# A nanobody on the helices and loops of Arabidopsis OGG1

The surface this nanobody covers is a patch of helices and connecting loops, where lysines and arginines lie beside asparagines and exposed backbone. It belongs to OGG1, the N-glycosylase/DNA lyase of Arabidopsis thaliana. All structures and binding effects here are computed rather than measured, and may be mistaken.

Target sequence: MKRPRPTSQPSISSTVKPPLSPPVTPILKQKLHRTGTPKWFPLKLTHTELTLPLTFPTGQTFRWKKTGAIQYSGTIGPHLVSLRQRPGDDAVSYCVHCSTSPKSAELALLDFLNAEISLAELWSDFSKKDPRFGELARHLRGARVLRQDPLECLIQFLCSSNNNIARITKMVDFVSSLGLHLGDIDGFEFHQFPSLDRLSRVSEEEFRKAGFGYRAKYITGTVNALQAKPGGGNEWLLSLRKVELQEAVAALCTLPGVGPKVAACIALFSLDQHSAIPVDTHVWQIATNYLLPDLAGAKLTPKLHGRVAEAFVSKYGEYAGWAQTLLFIAELPAQKTLLQSFSQPINKLDESAEVNETSCDTLKP

Starting nanobody: QVQLVESGGGLVQPGGSLRLSCAASGFTFSSYEMTWVRQAPGKGPEWIATIGTAGDTMYDDSVKGRFTISRDNAKNTLYLQMTSLKPEDTALYYCAREGYSDYGDYEPFDYRGPGTQVTVSS

Co-folded model of the target and the binder:
């Protein structure tokens, strides 16, 4: 496989023309309501159903920001929201900074959080099937799997290919900046994720100049492939919520830059495919430690991805992706150090593993 | 065998400059994205900058405008030109080779060097 040479010919000089009509960018969003003084409301999710640091800075989304000591902010469609989790409060709180209406923002937020799925019920079931899960989970309550927009999720995970979290975040920030600006919180800009049409107007060269490397071709190729879908690329992606996981993964893998790991991420985090298992080095280590010990020491291969995924589903059932997500979070530096102190108090050297560094972007063993 | 060896670190006053080098061997240097990472005492690794195979660059906000990543493919060498150095830039600086997989695995750094110390102190 060879990467193309970058072309030296962006169409730049005096080829820029004024729009044929007045700028139209704010017209459809003129019904957005913006507020400078947040009003906070209780969300119908307890701390055991949602813990913000175990949900947002964990690699399932790169578009939510920590905007205060106990606060995270992000966008869901046209809605800019913040979530806050005060010690001693029963419920997580939210506020809406920009929306089409407060009611539609609340409904979108609950949908995004998969709020109809009880984490307590899932974790009780997982713990019965695996007492080791129960012991681990006692310390890590509230790690939810989000229900993201499929296009938004797809583009984010194309940026993730062979990449570290900090760089992924910078790339996703660039893509987000192509959408409608909704507001600023704690020094961060927040944008509605760009439409497929808006993404189609960004060239491979523009993505390369923004530092995307070879991923620029995957993004532009995928955007082109989606635009060619009969009925539209967004509808094609949404249709994958209604097919079996194997069919959804196969369909996603037809897109440039989408392999089994990225396809499983999209399936799990945006397509309601609760049994999808995004297999990476950490999940491999979990699998060989707990589910497939005879494979310890072997290298992860594409064939073994399927065996790992089957092992998780055999152990945990149709919501195995939710179980795997907790086990993955337990391997992050901050959580790993804490959990080791409960079972092996000798190791106390790294207490400050909060640097937004996931173990998936660190050194290879 | 892949080797990455950093040099050019040292003690410098705030506002000063340093140029770090990373000599690469044992692989086709021009085919890999290359990265600088730093680690301060008691902290986790911090991504600084990446340079792609076509020379495209990306920087962490904390160093953008002050640091410049570059590569010389003929000499198999990665560089980091640092200016306007601050005490918070004090760290062990590593160069790292970005991993690659057609399947988009999350193994971003498959090899790194032993690092070179940069100390910014008045």
């Amino acid at each position: 496989m060879k990467r193309p040479r970058p072309t030296s010919q962006p169409s730049i000089s005096s080829t820029v023309k004024p729009p044929l009509s007045p700028p139209v960018t704010p017209i459809l969003k003129q019904k957005l309501h913006r507020t400078g003084t947040p009003k906070w409301f209780p969300l119908k999710l307890t701390h055991t159903e949602l813990t913000l640091p175990l949900t947002f800075p964990t690699g399932q989304t790169f578009r939510w920001k920590k905007t205060g000591a106990i606060q995270y902010s992000g966008t869901i469609g046209p809605h800019l929201v913040s979530l806050r989790q005060r010690p001693g409060d029963d419920a997580v709180s939210y506020c809406v900074h920009c929306s089409t209406s407060p009611k539609s923002a609340e409904l979108a937020l609950l949908d995004f959080l998969n709020a109809e799925i009880s984490l307590a019920e899932l974790w009780s079931d997982f713990s019965k099937k695996d007492p080791r899960f129960g012991e681990l989970a006692r310390h890590l309550r509230g790690a939810r799997v989000l229900r993201q927009d499929p296009l938004e999720c797809l583009i984010q995970f194309l940026c993730s290919s062979n990449n570290n979290i900090a760089r992924i975040t910078k790339m996703v920030d660039f893509v987000s900046s192509l959408g409608l600006h909704l507001g600023d919180i704690d020094g961060f800009e927040f944008h509605q994720f760009p439409s497929l049409d808006r993404l189609s107007r960004v060239s491979e060269e523009e993505f390369r100049k923004a530092g995307f490397g070879y991923r620029a071709k995957y993004i532009t190729g995928t955007v082109n492939a989606l635009q060619a879908k009969p009925g539209g690329g967004n509808e094609w992606l949404l249709s994958l919520r209604k097919v079996e996981l194997q069919e959804a993964v196969a369909a996603l893998c037809t897109l440039p830059g989408v392999g089994p790991k990225v396809a499983a991420c999209i399936a799990l985090f945006s397509l309601d495919q609760h049994s999808a298992i995004p297999v990476d080095t950490h999940v491999w280590q979990i699998a060989t430690n707990y589910l497939l010990p005879d494979l310890a020491g072997a290298k992860l291969t594409p064939k073994l991805h399927g065996r790992v995924a089957e092992a998780f589903v055999s152990k945990y059932g149709e919501y195995a992706g939710w179980a795997q997500t907790l086990l993955f979070i337990a391997e992050l530096p901050a959580q790993k150090t804490l959990l080791q102190s409960f079972s092996q108090p000798i190791n106390k050297l790294d207490e400050s593993a909060e640097v937004n560094e996931t173990s998936c972007d660190t050194l290879k063993p | 065998q892949v080797q990455l060896v950093e040099s050019g670190g040292g003690l410098v006053q705030p506002g000063g400059s340093l140029r770090l080098s990373c000599a690469a061997s044992g692989f086709t240097f021009s085919s890999y994205e290359m990265t600088w990472v730093r680690q301060a005492p008691g902290k986790g690794p911090e991504w600084i900058a990446t340079i792609g195979t076509a020379g495209d660059t990306m920087y962490d906000d904390s160093v953008k405008g002050r640091f410049t990543i570059s590569r010389d493919n003929a000499k198999n060498t990665l560089y980091l030109q640092m200016t306007s150095l601050k005490p918070e830039d004090t760290a062990l600086y590593y160069c790292a080779r970005e991993g690659y997989s057609d399947y988009g695995d999350y193994e971003p750094f498959d090899y790194r060097g032993p690092g070179t110390q940069v100390t910014v102190s008045s």

Numbering is sequential along each chain and follows no antibody scheme. At the start, binder E33 forms salt bridges with target R167 and R215, and binder D61 with target K170. Binder W47, T50 and M58 pack around target R167, while CDR3 runs along the target's asparagine loop, N162 to N164. Each step is compared with the reference, the best design so far.

## CDR3 along the asparagine loop

The first step, S101N, Y103N, P108Y and F109H, yields a binder predicted to be equivalent to the starting design. The nanobody adopts a different pose. Binder Y108 packs against target D280 and T281 and hydrogen-bonds to D280, where the proline rested on target N163 and N164. Binder N103 gives up the tyrosine's contact with target P302. Gains and losses may cancel, and the swaps are dropped.

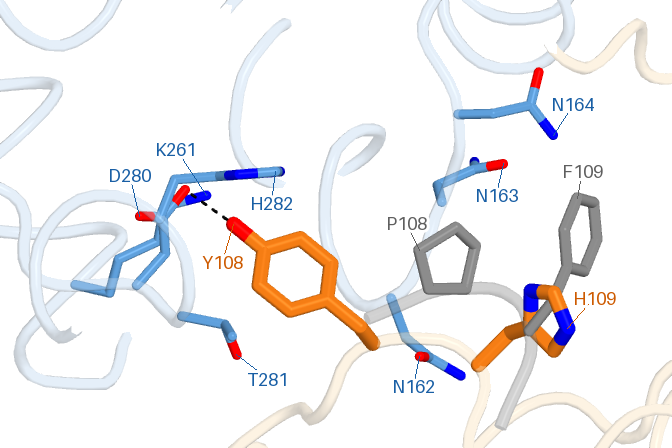
P108Y and F109H near target N162, D280 and T281, with old side chains gray, new ones orange and target residues blue. These views use one predicted model apiece and draw its polar contacts as dashes; the text follows the consensus of the predictions, so the two can differ.

For the G99Y, D102I and F109S variant, the modelled interface binds no differently. In another changed pose, binder I102 lies against target K261, P278, V283 and F328, whereas the aspartate had no steady partner. Binder Y99 pairs backbones with target N163, and binder S109 hydrogen-bonds to target D350 and S352. The new contacts bring no evident advantage, so the reference stands.

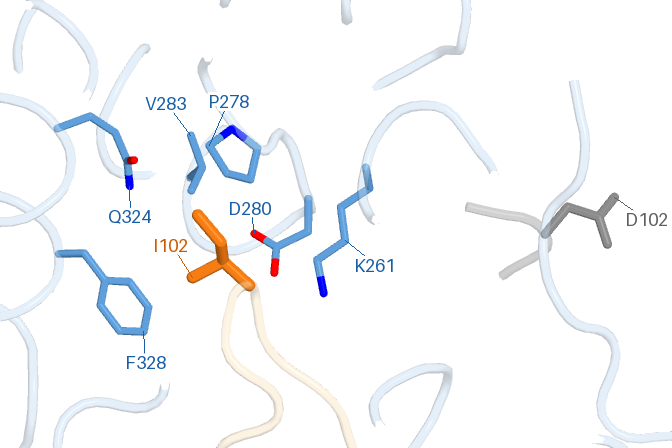
D102I among target K261, P278, V283 and F328, with the old binder laid onto the new pose.

Y103F with P108G is predicted to make the binder neither tighter nor looser than the reference. Binder F103 rests on target P302 as the tyrosine did, suggesting that the hydroxyl is dispensable. Binder G108 only grazes target N163, without the packing that the proline ring supplied. Neither swap is kept.

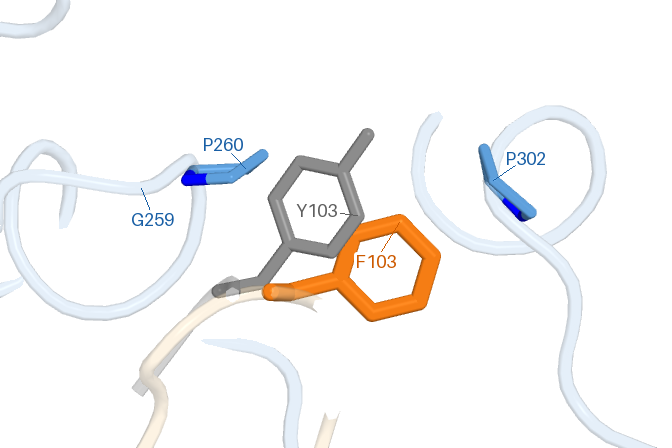
Y103F beside target G259, P260 and P302.

Applied to the reference, G99T, E107T and P108G together disfavor predicted binding and are discarded. The pose shifts and the backbone of binder T99 bonds to target N162, but binder position 107 loses a light touch on target T281, and position 108 its packing on the asparagine loop. Since P108G was tolerated in the previous step, the threonines or the combination may be responsible.

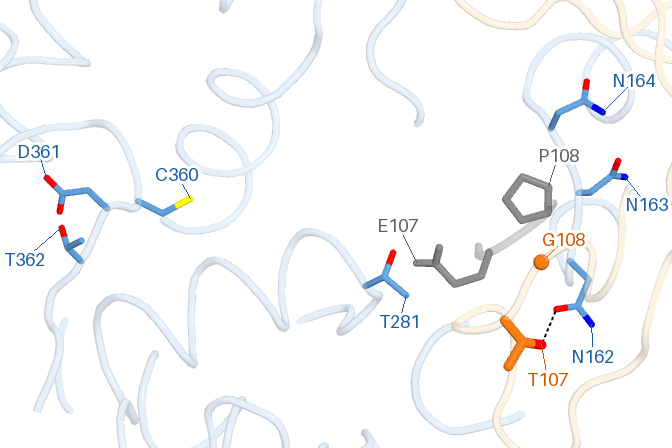
E107T and P108G near target N162, N163, N164 and T281.

## The middle of CDR3

If E98Q, Y100H, Y103F and G104S are introduced, binding is expected to improve greatly, and this design becomes the reference. The pose shifts, and binder F103 extends its contact from target P302 to D280, L300, T301 and H305. Binder Q98 hydrogen-bonds to the backbone of target N162, which the glutamate only brushed. Binder S104 turns the glycine's glancing contacts into packing on target S161 and a bond from its backbone to target K261. Binder H100 loses the tyrosine's packing, including that on target Y214.

Y103F brought no gain when paired with P108G, so the other swaps may help seat the ring. No single swap can take the credit.

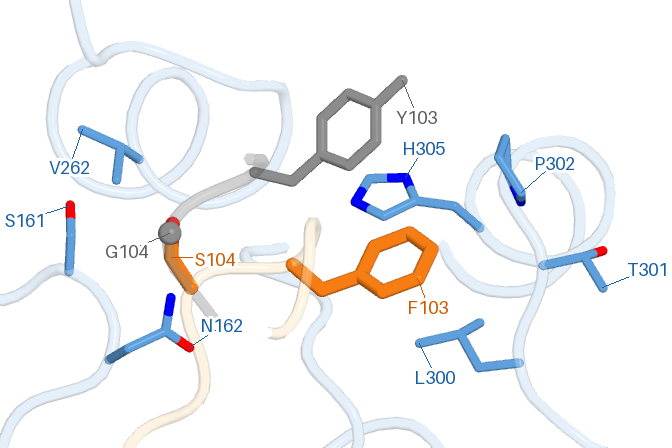
Y103F and G104S with target S161, N162, L300, T301, P302 and H305.

The set V63T, H100Q and Y106F, applied to this binder, yields a tighter binder in the prediction and is carried forward. Binder Y106 packed on target I165 and F328, and F106 also reaches target G59, F62 and I168. Removing the hydroxyl plausibly suits these nonpolar surroundings, although this swap is not tested alone. The backbone of binder Q100 gains a bond to target N162, while binder position 63 has no steady contact before or after.

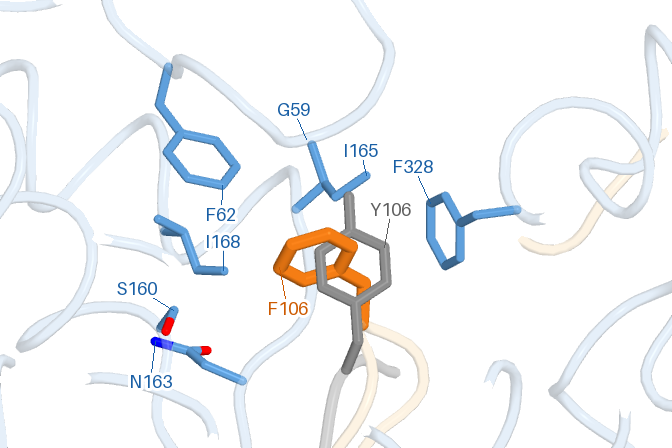
Y106F among target G59, F62, I165, I168 and F328.

## CDR2 and CDR3 positions 102 to 104

For the G52T variant, the interface is computed to bind no differently. Binder T52 packs against target G211 and G213, where the glycine made no lasting contact, but binder D56 loses its bond to the backbone of target G213. This looks like an even trade, and the reference is unchanged.

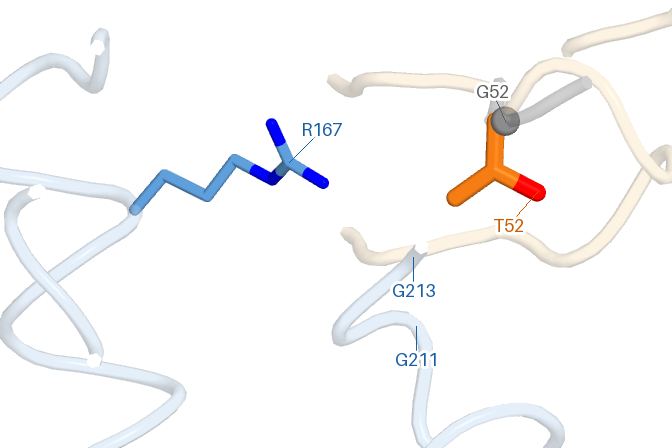
G52T beside target R167, G211 and G213.

F103E is predicted to make the binder far looser than the reference and is rejected. The binder's ring lay against target L300, T301, P302 and H305, with its backbone bonded to that of target T281. The glutamate retains only P302, and the pose shifts. A flexible, charged side chain probably cannot replace the ring's broad face and is costly to shield from water. Made alone, this swap is direct evidence that position 103 matters in the model.

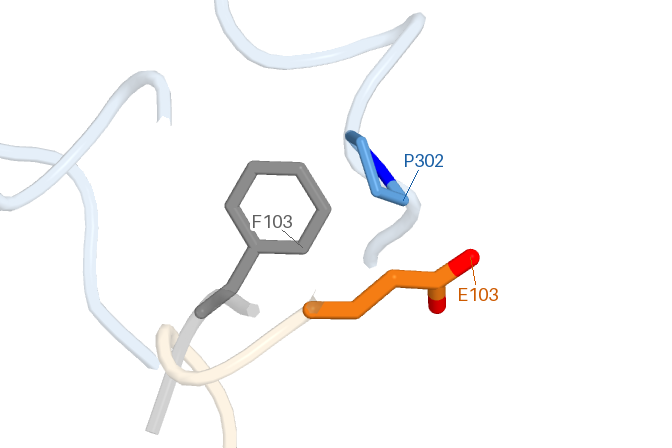
F103E at target P302, with the old binder laid onto the new pose.

Applied to the reference, the combination G52T, K64E and S104G is binding-neutral in the model and is set aside. In a shifted pose, binder E64 forms a salt bridge with target K170, and binder T52 again meets target G211 and G213. Binder G104 loses the serine's side-chain bond to target N162 but bonds to it through the backbone instead, which may explain why glycine is tolerated.

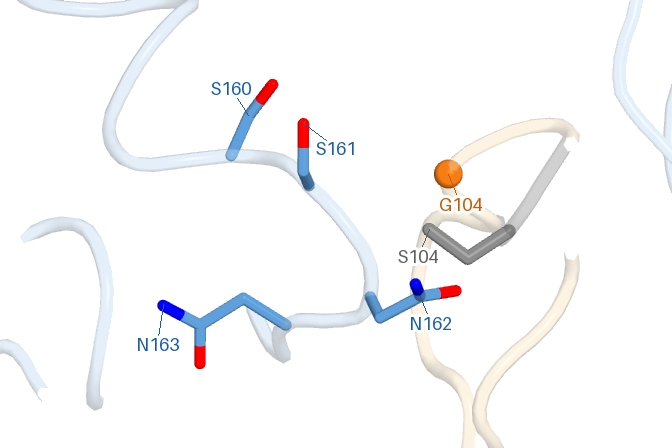
S104G beside target S160, S161, N162 and N163.

If D102E is introduced, predicted binding stays about the same. The binder's aspartate only skims target K261, and the longer glutamate, equal in charge, merely adds light touches on target P260 and P302. The backbone bond from binder Q100 to target N162 disappears. The reference stands.

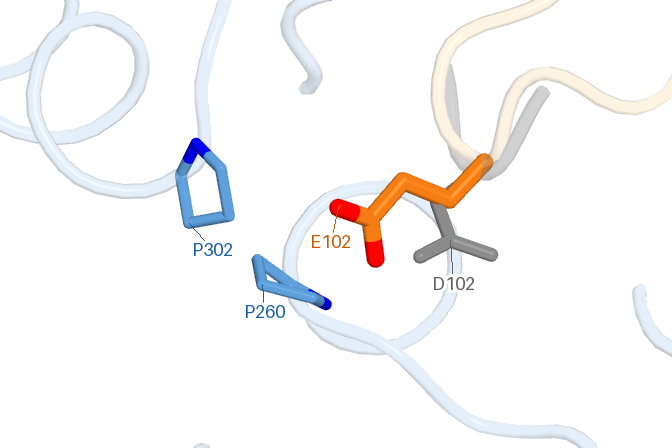
D102E near target P260 and P302.

G52T and D102E, applied together, yield a slightly tighter predicted binder, which becomes the reference. Binder T52 gains its packing on target G211 and G213, while binder E102 hardly reaches target P302. Elsewhere, binder D56 exchanges its bond to target G213 for packing on R208, and binder F103 regains target D280. Neither swap helped alone, and the contacts do not clearly explain the small joint gain.

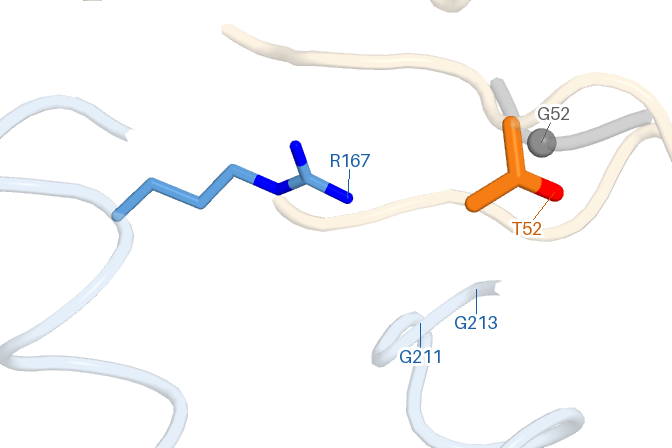
G52T with target R167, G211 and G213.

## The later part of CDR3 and the flank near target K170

For the F106I variant, the modelled interface binds no differently. Binder F106 packs on target I165 and F328 in this reference, and its backbone bonds to target D280 and H282. The isoleucine makes only faint contacts in the same area, so the contacts do not explain the tolerance. An aromatic ring appears not to be essential here, though the phenylalanine stays.

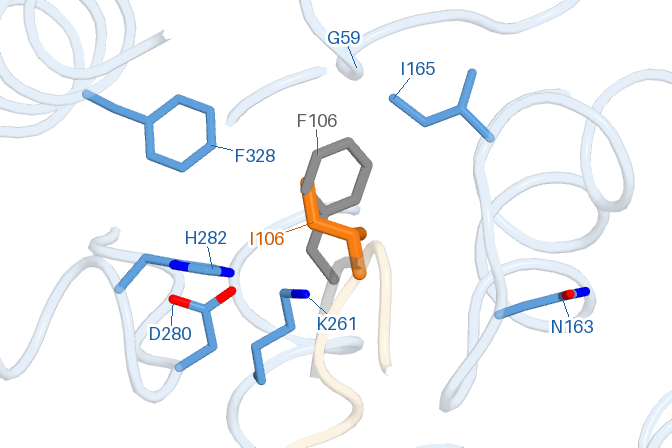
F106I among target I165, D280, H282 and F328.

K64E, S104G and Y111V are expected to leave the binder neither tighter nor looser. Binder E64 again pairs with target K170, where the lysine had no steady contact. Binder G104 loses packing on target S161 but keeps its backbone bond to target K261, and binder position 111 remains off the interface. The salt bridge may do little more than repay the cost of displacing water from its charges. These swaps are dropped.

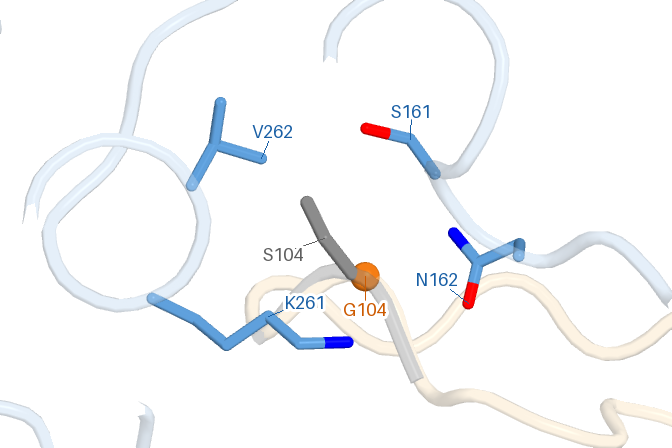
S104G near target S161, N162, K261 and V262.

Applied to the reference, Y59E is predicted to be binding-neutral and is not kept. The binder's tyrosine only brushed target K170, and the glutamate bonds to it through the backbone, which makes no use of the new charge. Binder F106 meanwhile loses its packing on target I165 and F328.

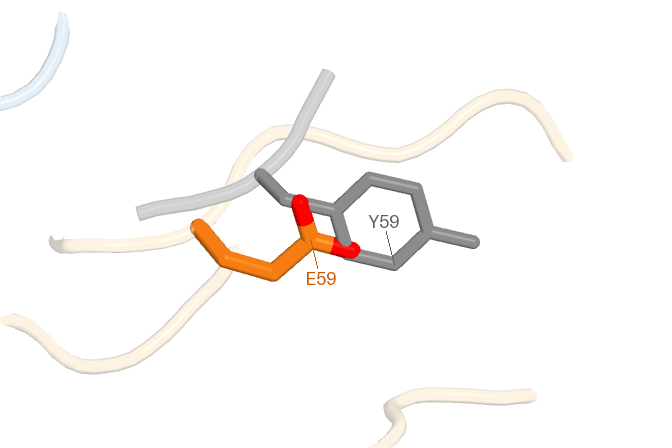
Y59E, with no target residue close enough to be drawn.

## The whole interface

The best design overall is the reference reached with G52T and D102E. It is predicted to bind far better than the start, with a confidently modelled interface, and carries G52T, V63T, E98Q, Y100Q, D102E, Y103F, G104S and Y106F.

Final nanobody: QVQLVESGGGLVQPGGSLRLSCAASGFTFSSYEMTWVRQAPGKGPEWIATITTAGDTMYDDSTKGRFTISRDNAKNTLYLQMTSLKPEDTALYYCARQGQSEFSDFEPFDYRGPGTQVTVSS

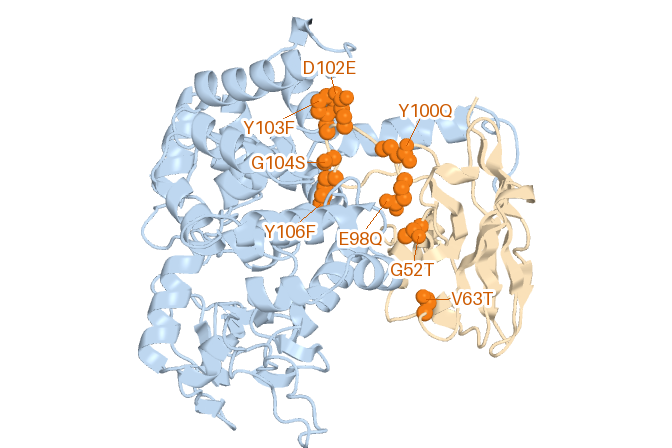
The final complex, with the target pale blue, the binder pale orange and side chains that differ from the start as orange spheres.

The predictions favor a CDR3 that lays a phenylalanine at position 103 against target L300, T301, P302 and H305. Around it, binder Q98, S101, D105 and E107 hydrogen-bond to the target's asparagine loop, largely through backbone atoms. Glutamine at 98 and a nonpolar side chain at 106 both belong to favored combinations, though neither is shown to help alone. Phenylalanine or isoleucine serves at 106, and a small serine or glycine at 104.

Outside CDR3, the favored design keeps acidic binder E33 and D61 opposite the target's basic R167, R215 and K170, with bulky binder W47 and M58 packed alongside; these positions are never varied. A threonine fits at binder position 52, against target G211 and G213.

The clearest thing to avoid is glutamate in place of the ring at 103, followed by the combination of G99T, E107T and P108G. Added acids at binder positions 59 and 64 bring no predicted gain in the variants tried, even where a salt bridge forms.